# Reshaping a minibinder against a MazG pyrophosphohydrolase domain

A tyrosine, with its broad ring and polar tip, sits on a helix at the site considered here. The target is a bacterial protein containing the putative catalytic core domain of the NTP pyrophosphohydrolase MazG.

Target sequence: MTTTTVPDILTGTHQFMTACGQLPGLGWGDPTTRNLRRELLAEEVNEYLDADDQNDLVEVVDGLLDIVVVAHGSRLAYGRDDTTFLIGIAQRRQWHDAEARRRFRLAIEQSADAYFEAEDRGLLDDALIHLANLVQYAANALDGLVGEDVARACAGEVTRSNLSKIVDGKVLRRADGKIMKPEGFTRPDIAGVLTAAGMV

Starting minibinder, 76 residues: MTKKEIIENREEIADKFEPIIEDIPENKEIKEQFKKIYKFLKGDDGLLEVFLNQLEVYDEETKEEVLEMIEAVKNA

Computed backbone of the complex, before any changes:
């Protein structure tokens, strides 16, 4: 039996949201969607910042990947589906100084704040740019923290885990709204990837 | 090369990236790096802004390496 290659995290996010019935969605004109997307991003950014404050690498990596998923998902919800926001061409190796880590953390914080202001002001084009910056900064920060190969493996685990919730093209929900976890579902094993790479 | 020069010459630079990318073997890591720059250059003004914002977050050495690569492609 041959397994299918796990798609990249941006493509996987699209597939997952489609299976959840979130795409095509009601878009920028729907205040319920906009409130949900704001709350999701705020939660993931705060979790990243808290993990970074505690020097918890596993939770930092998980938080950065969740920012990528949620920020790209918001772009998808608002009608922008492109992959041009993938990481730039800079040589990808682990950072050797704390200044780089601090610069990317600040960029993420500032972009999130700018996104929330754009949402409050109803400025779609600005919101989309700030979401794109968040995807790029989070992905670059991940590459800097653990290197491109390990970052790709961790992103693969998040993608595999999200797609493992899909049965017959759909993600099913219980009556209480919680996602049903089918027999094939497994959590992303970020800790395992990082342990195998000697980083935790 | 300056941000102003990249903005003013974005189409010329992108046009020169395209044939270079096509000549790079599929198994070379640098091909994907060139494709990413090309996508940002061919994108709308918002995508170009995202690319330029990204450069400012990198350390100066990394930023200069990327800018030197773009200049080398433009002058090829």

All structures and outcomes here came from computational prediction, with nothing measured in an assay. Each trial made substitutions in the best binder so far, called the incumbent, and was compared with it.

## Trial 1: V50L

V50L, in binder helix 3, was predicted to be deleterious. Valine had rested against target A132 and Q136, whereas the leucine variant could not be placed reliably. The longer side chain may have been too large for that spot.

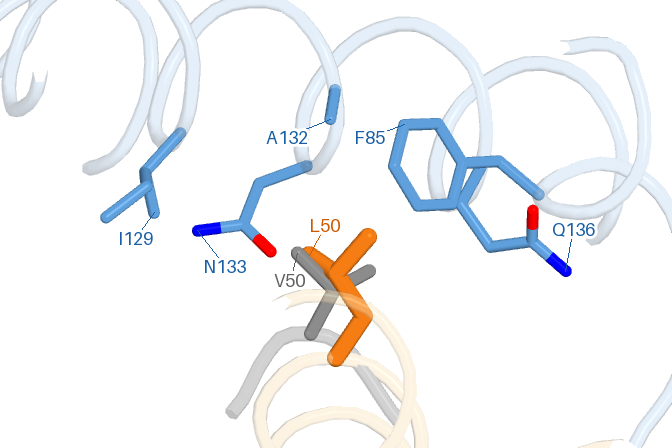
V50L, with the old side chain gray, the new one orange and target residues, including A132 and Q136, blue. Each close-up shows one of several predicted models, with close polar atoms joined by dashes; a bond that most other predictions lack is treated as absent in the text.

## Trial 2: D59L

D59L, in the loop after binder helix 3, reduced predicted binding. Aspartate had only grazed target R103, and with leucine the binding arrangement became uncertain. A negative charge near that arginine may have helped even without a salt bridge.

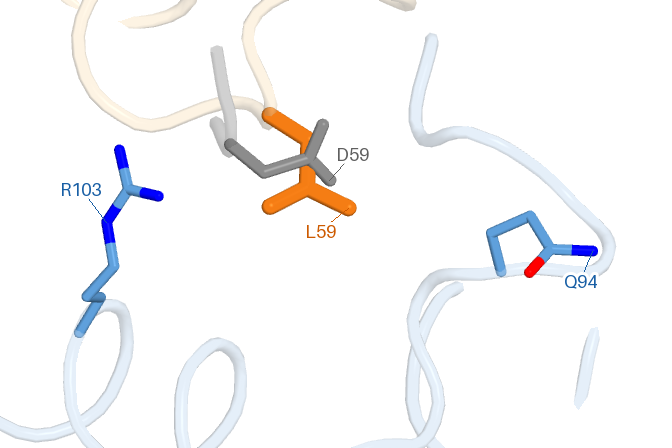
D59L with target Q94 and R103.

## Trial 3: E49S and E65L

Pairing E49S in helix 3 with E65L in helix 4 ranked worse. Binder E49 had leaned on target I129, while E65 had no lasting partner. The variant lacked a dependable pose, and neither substitution could be blamed individually.

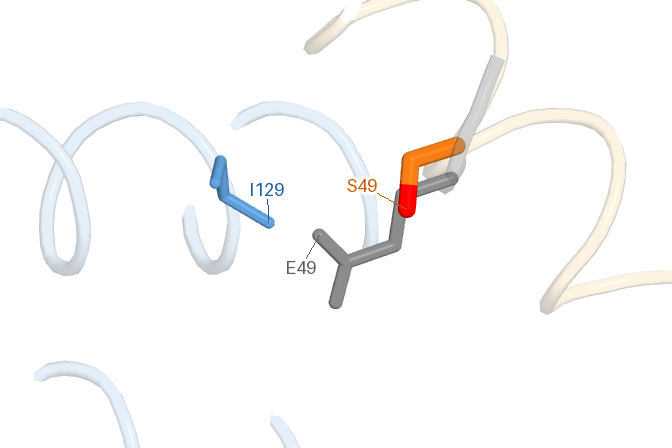
E49S with target I129.

## Trial 4: D59F

D59F underperformed badly in silico. An aromatic ring replaced the loop's carboxylate near target R103, and no convincing complex emerged. As with leucine, either lost charge or added hydrophobic bulk could have been responsible.

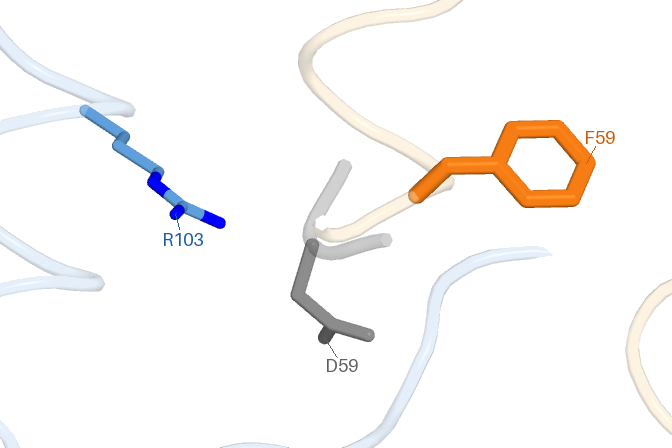
D59F with target R103.

## Trial 5: D59S

D59S was predicted to diminish binding. Although small and polar, serine also left the binder's placement unresolved. Bulk alone therefore seemed an unlikely explanation: every replacement had removed aspartate's charge, and perhaps its influence on the loop's shape.

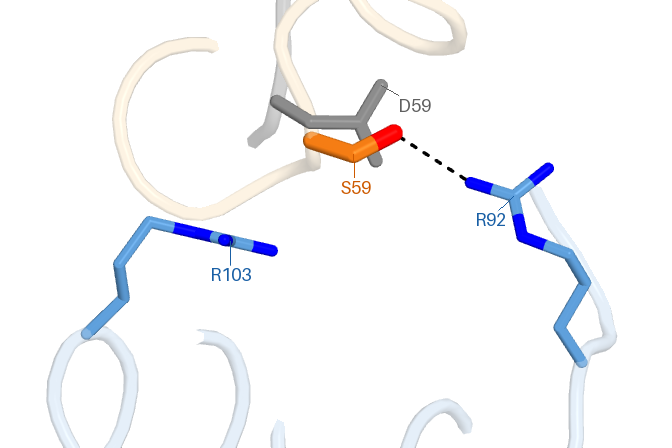
D59S with target R92 and R103.

## Trial 6: N53K

N53K, in helix 3, ranked far worse. Asparagine had lightly brushed target N133 and Y137, and the lysine variant had no trustworthy pose. A long, charged side chain may have been hard to accommodate beside that target helix.

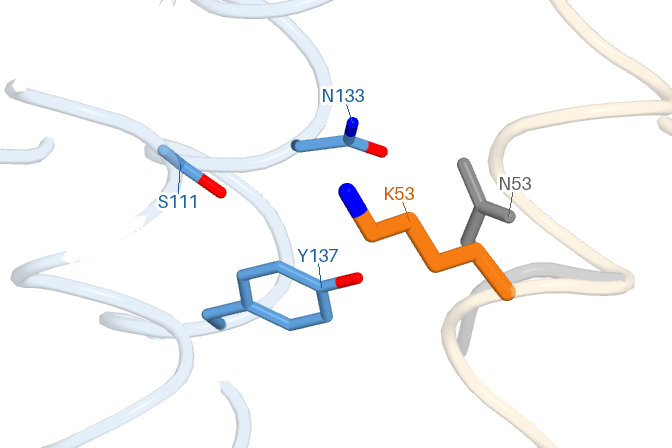
N53K laid onto the earlier design's pose, with target S111, N133 and Y137.

## Trial 7: Q33I and G46V

Together, Q33I in helix 2 and G46V in helix 3 greatly improved predicted binding. Binder position 33 stayed peripheral, trading faint contact with target I89 and A90 for faint contact with I89 and Q91. Valine settled against target I129, which glycine had scarcely reached, while binder D44 lost its salt bridge to target R80.

Covering a hydrophobic isoleucine, and replacing a flexible glycine within a helix, could explain the gain, although neither substitution was tested alone. Both were carried forward.

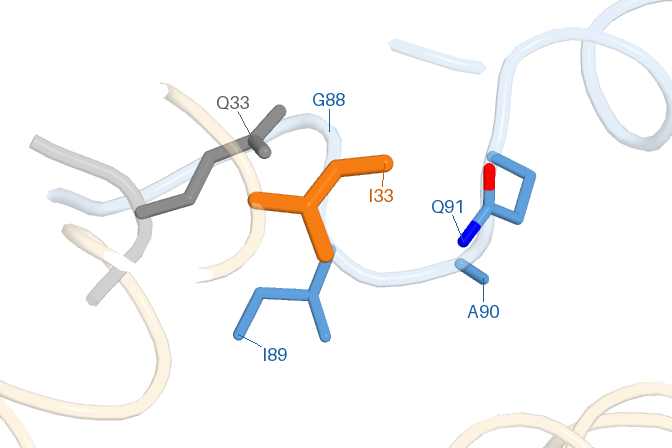
Q33I with target G88, I89, A90 and Q91.

## Trial 8: D44S

D44S, in the loop before helix 3, outperformed the incumbent in silico. The binder's aspartate had been sitting close to target D82, placing negative charges side by side. Serine instead nestled against D82 and hydrogen-bonded to it, plausibly turning repulsion into attraction. Binder V46 lost its packing against target I129, but D44S joined the incumbent.

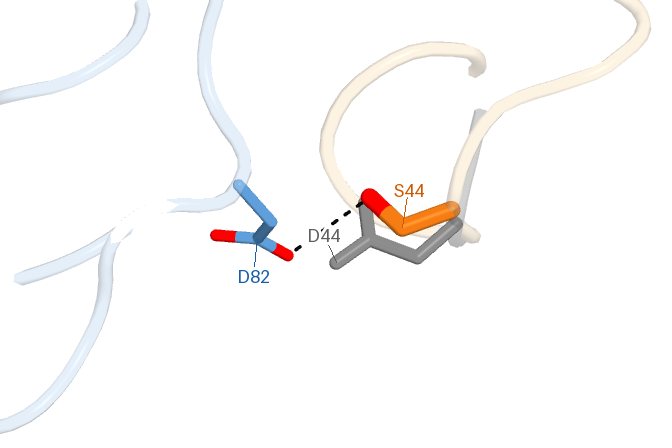
D44S with target D82.

## Trial 9: I33Q and F40H

I33Q and F40H, both in helix 2, were jointly predicted to be deleterious. The restored glutamine lay against target Q91, as isoleucine had. Histidine kept phenylalanine's contact with target L86 but exchanged Q136 for I89. A more polar ring may have suited the leucine less well, though the pairing left the cause open.

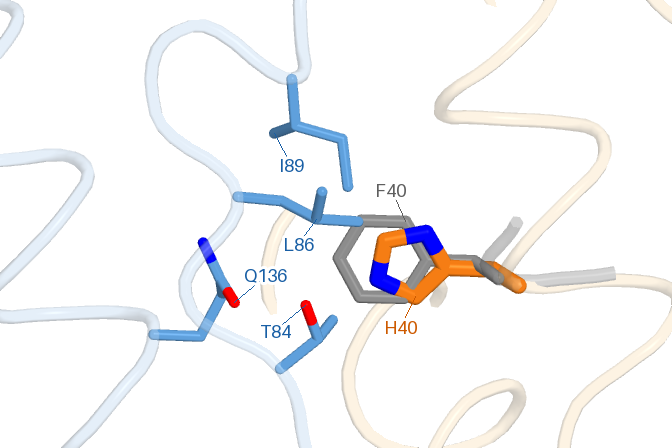
F40H with target T84, L86, I89 and Q136.

## Trial 10: E32D and I33Q

With E32D and I33Q in helix 2, predicted binding fell sharply. Neither acid at binder position 32 engaged the target consistently. Position 33 went from packing against target Q91 to skimming I89, A90 and Q91, while binder V46 regained target I129. These small shifts did not explain so large a loss, to which aspartate's weaker preference for helices may have contributed.

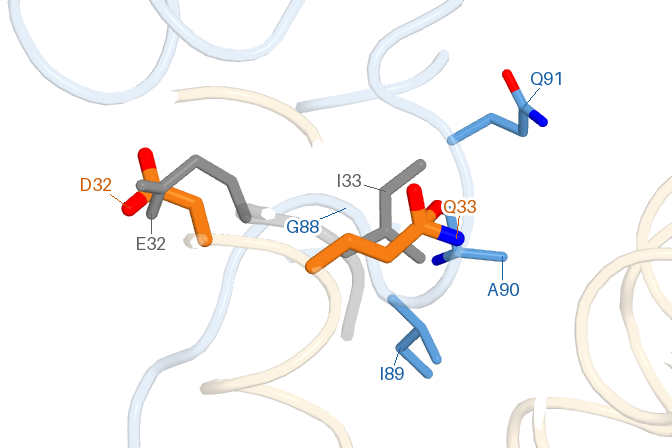
I33Q and E32D with target G88, I89, A90 and Q91.

## Trial 11: F40H

F40H alone ranked far worse. Histidine still met target L86 but lost Q136. Packing also disappeared between binder S44 and target D82, and between binder Y58 and target F104. Binder Q54 gained packing against target N140, and V57 a backbone hydrogen bond to target R103, without compensating. Isolating the substitution suggested that this position preferred the larger, nonpolar ring.

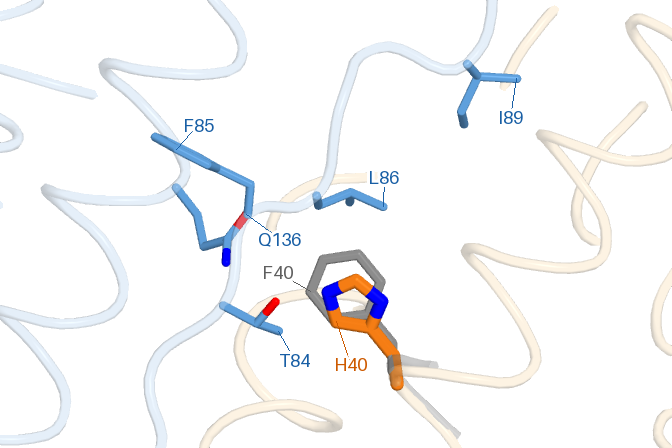
F40H with target T84, F85, L86, I89 and Q136.

## Trial 12: V57R

V57R, at the end of helix 3, was predicted to be strongly deleterious. Valine had been tucked among target R103, F104, A107 and Y137, whereas the arginine variant's position was uncertain. This largely hydrophobic pocket, already bordered by a positive charge, probably had little tolerance for a long cation.

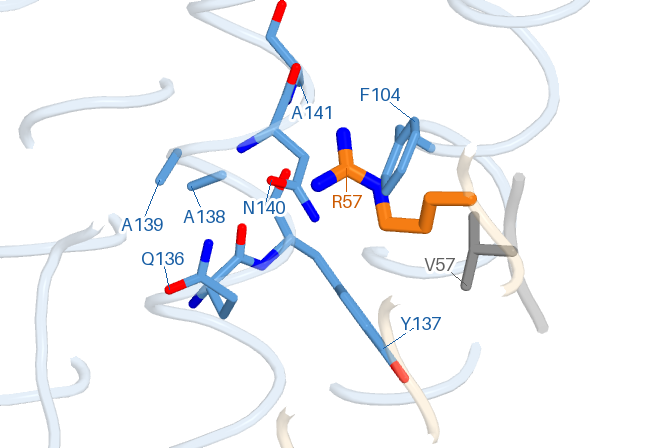
V57R laid onto the earlier design's pose, with target residues including F104, Y137 and N140.

## Trial 13: I30N and V57A

I30N in helix 2, combined with V57A, greatly reduced predicted binding. Alanine retained target F104 and Y137 and made a backbone hydrogen bond to R103, but no longer packed against R103 or A107. Binder K36 and Q54 gained contacts, while F40, S44 and N53 lost some.

Alanine may have underfilled the pocket. However, although binder position 30 had no steady target contact in either form, making it polar could also have disturbed the fold.

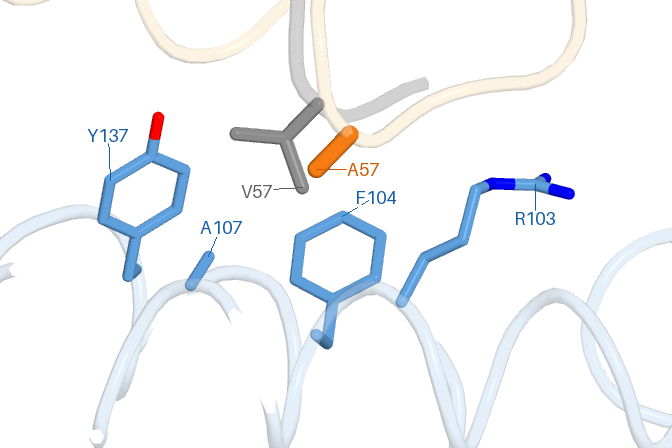
V57A with target R103, F104, A107 and Y137.

## Trial 14: N53L

N53L underperformed by a wide margin in silico. In the incumbent, this asparagine lay against target N133 and hydrogen-bonded to it. Leucine, similar in size but unable to make that bond, gave no reliable arrangement. Together with the lysine result, this suggested a preference for a compact, neutral, polar side chain.

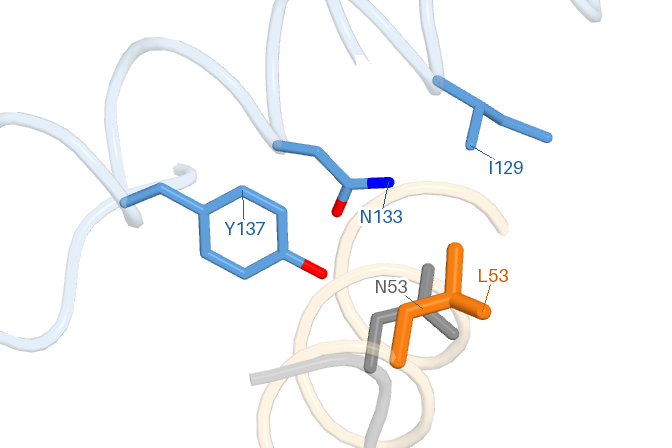
N53L with target I129, N133 and Y137.

## Trial 15: Q54F

Q54F, in helix 3, was predicted to diminish binding severely. Phenylalanine kept glutamine's packing against target I89, Q136 and Y137 and extended it to F104 and N140, but forfeited the hydrogen bonds to Q136 and N140.

The pose also shifted. Binder V57 and Y58 gained backbone hydrogen bonds to target R103, but binder K36 lost its hydrogen bond to the target's I87 backbone and its salt bridge to E148, and binder K39 left target L86. Broader packing apparently could not replace well-placed polar interactions.

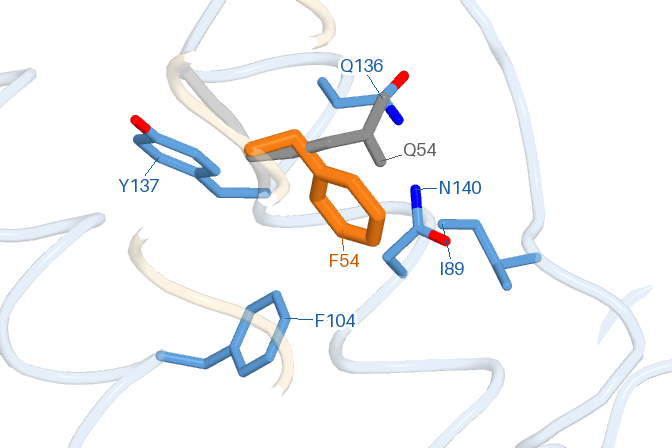
Q54F with target I89, F104, Q136, Y137 and N140.

## Trial 16: I33Q and L52F

I33Q, combined with L52F in helix 3, was predicted to be beneficial. Glutamine replaced isoleucine's contact with target Q91 by a hydrogen bond to the backbone of target I89. Binder F40 gained packing against target T84, and V46 recovered target I129.

Binder position 52 had no steady target contact before or after. Because I33Q had also appeared in losing pairs, phenylalanine may have helped indirectly through the binder's own packing, but its effect was not isolated. Both substitutions were kept.

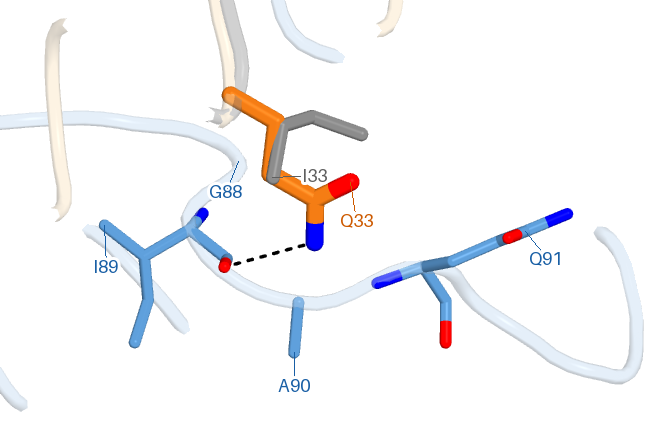
I33Q with target G88, I89, A90 and Q91.

## The resulting design

Trial 16 produced the best design overall, which ranked far better than the start and had a confidently predicted interface. It carried D44S, G46V and L52F, with position 33 back at its original glutamine.

Final sequence: MTKKEIIENREEIADKFEPIIEDIPENKEIKEQFKKIYKFLKGSDVLLEVFFNQLEVYDEETKEEVLEMIEAVKNA

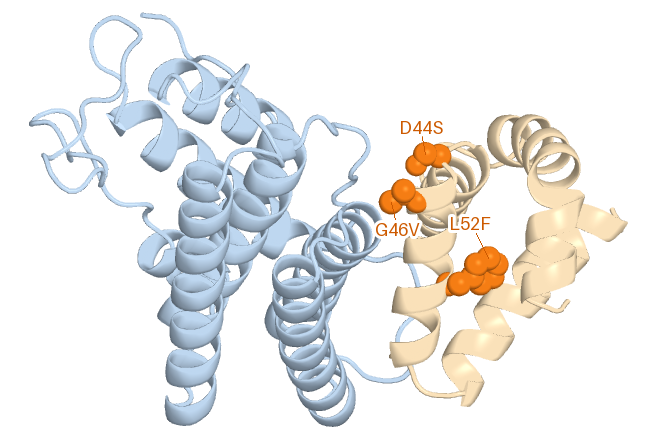
The whole final complex, with the target pale blue, the binder pale orange and side chains that differ from the start as orange spheres.

## What this target wants from a binder

The predictions favored a binder helix 3 that mixed compact hydrophobic side chains with hydrogen-bonding amides. Valine suited binder position 46 against target I129, position 50 against A132 and Q136, and position 57 in the pocket around F104 and Y137. Binder N53 bonded to target N133, and binder Q54 to target Q136 and N140. Just beyond the helix, binder Y58, never varied, contacted target A90, F104 and N140.

Along the target's loop, the preferred design offered phenylalanine at binder position 40 against L86, and a small, uncharged hydrogen-bond donor at 44 beside D82. Binder Q33 and K36 bonded to that loop's backbone, with K36 also pairing with target E148.

The predictions argued against an acid facing target D82, longer side chains at binder positions 50 and 57, histidine at 40, and giving up the amides at 53 and 54. They also favored keeping binder D59, however slight its contact appeared.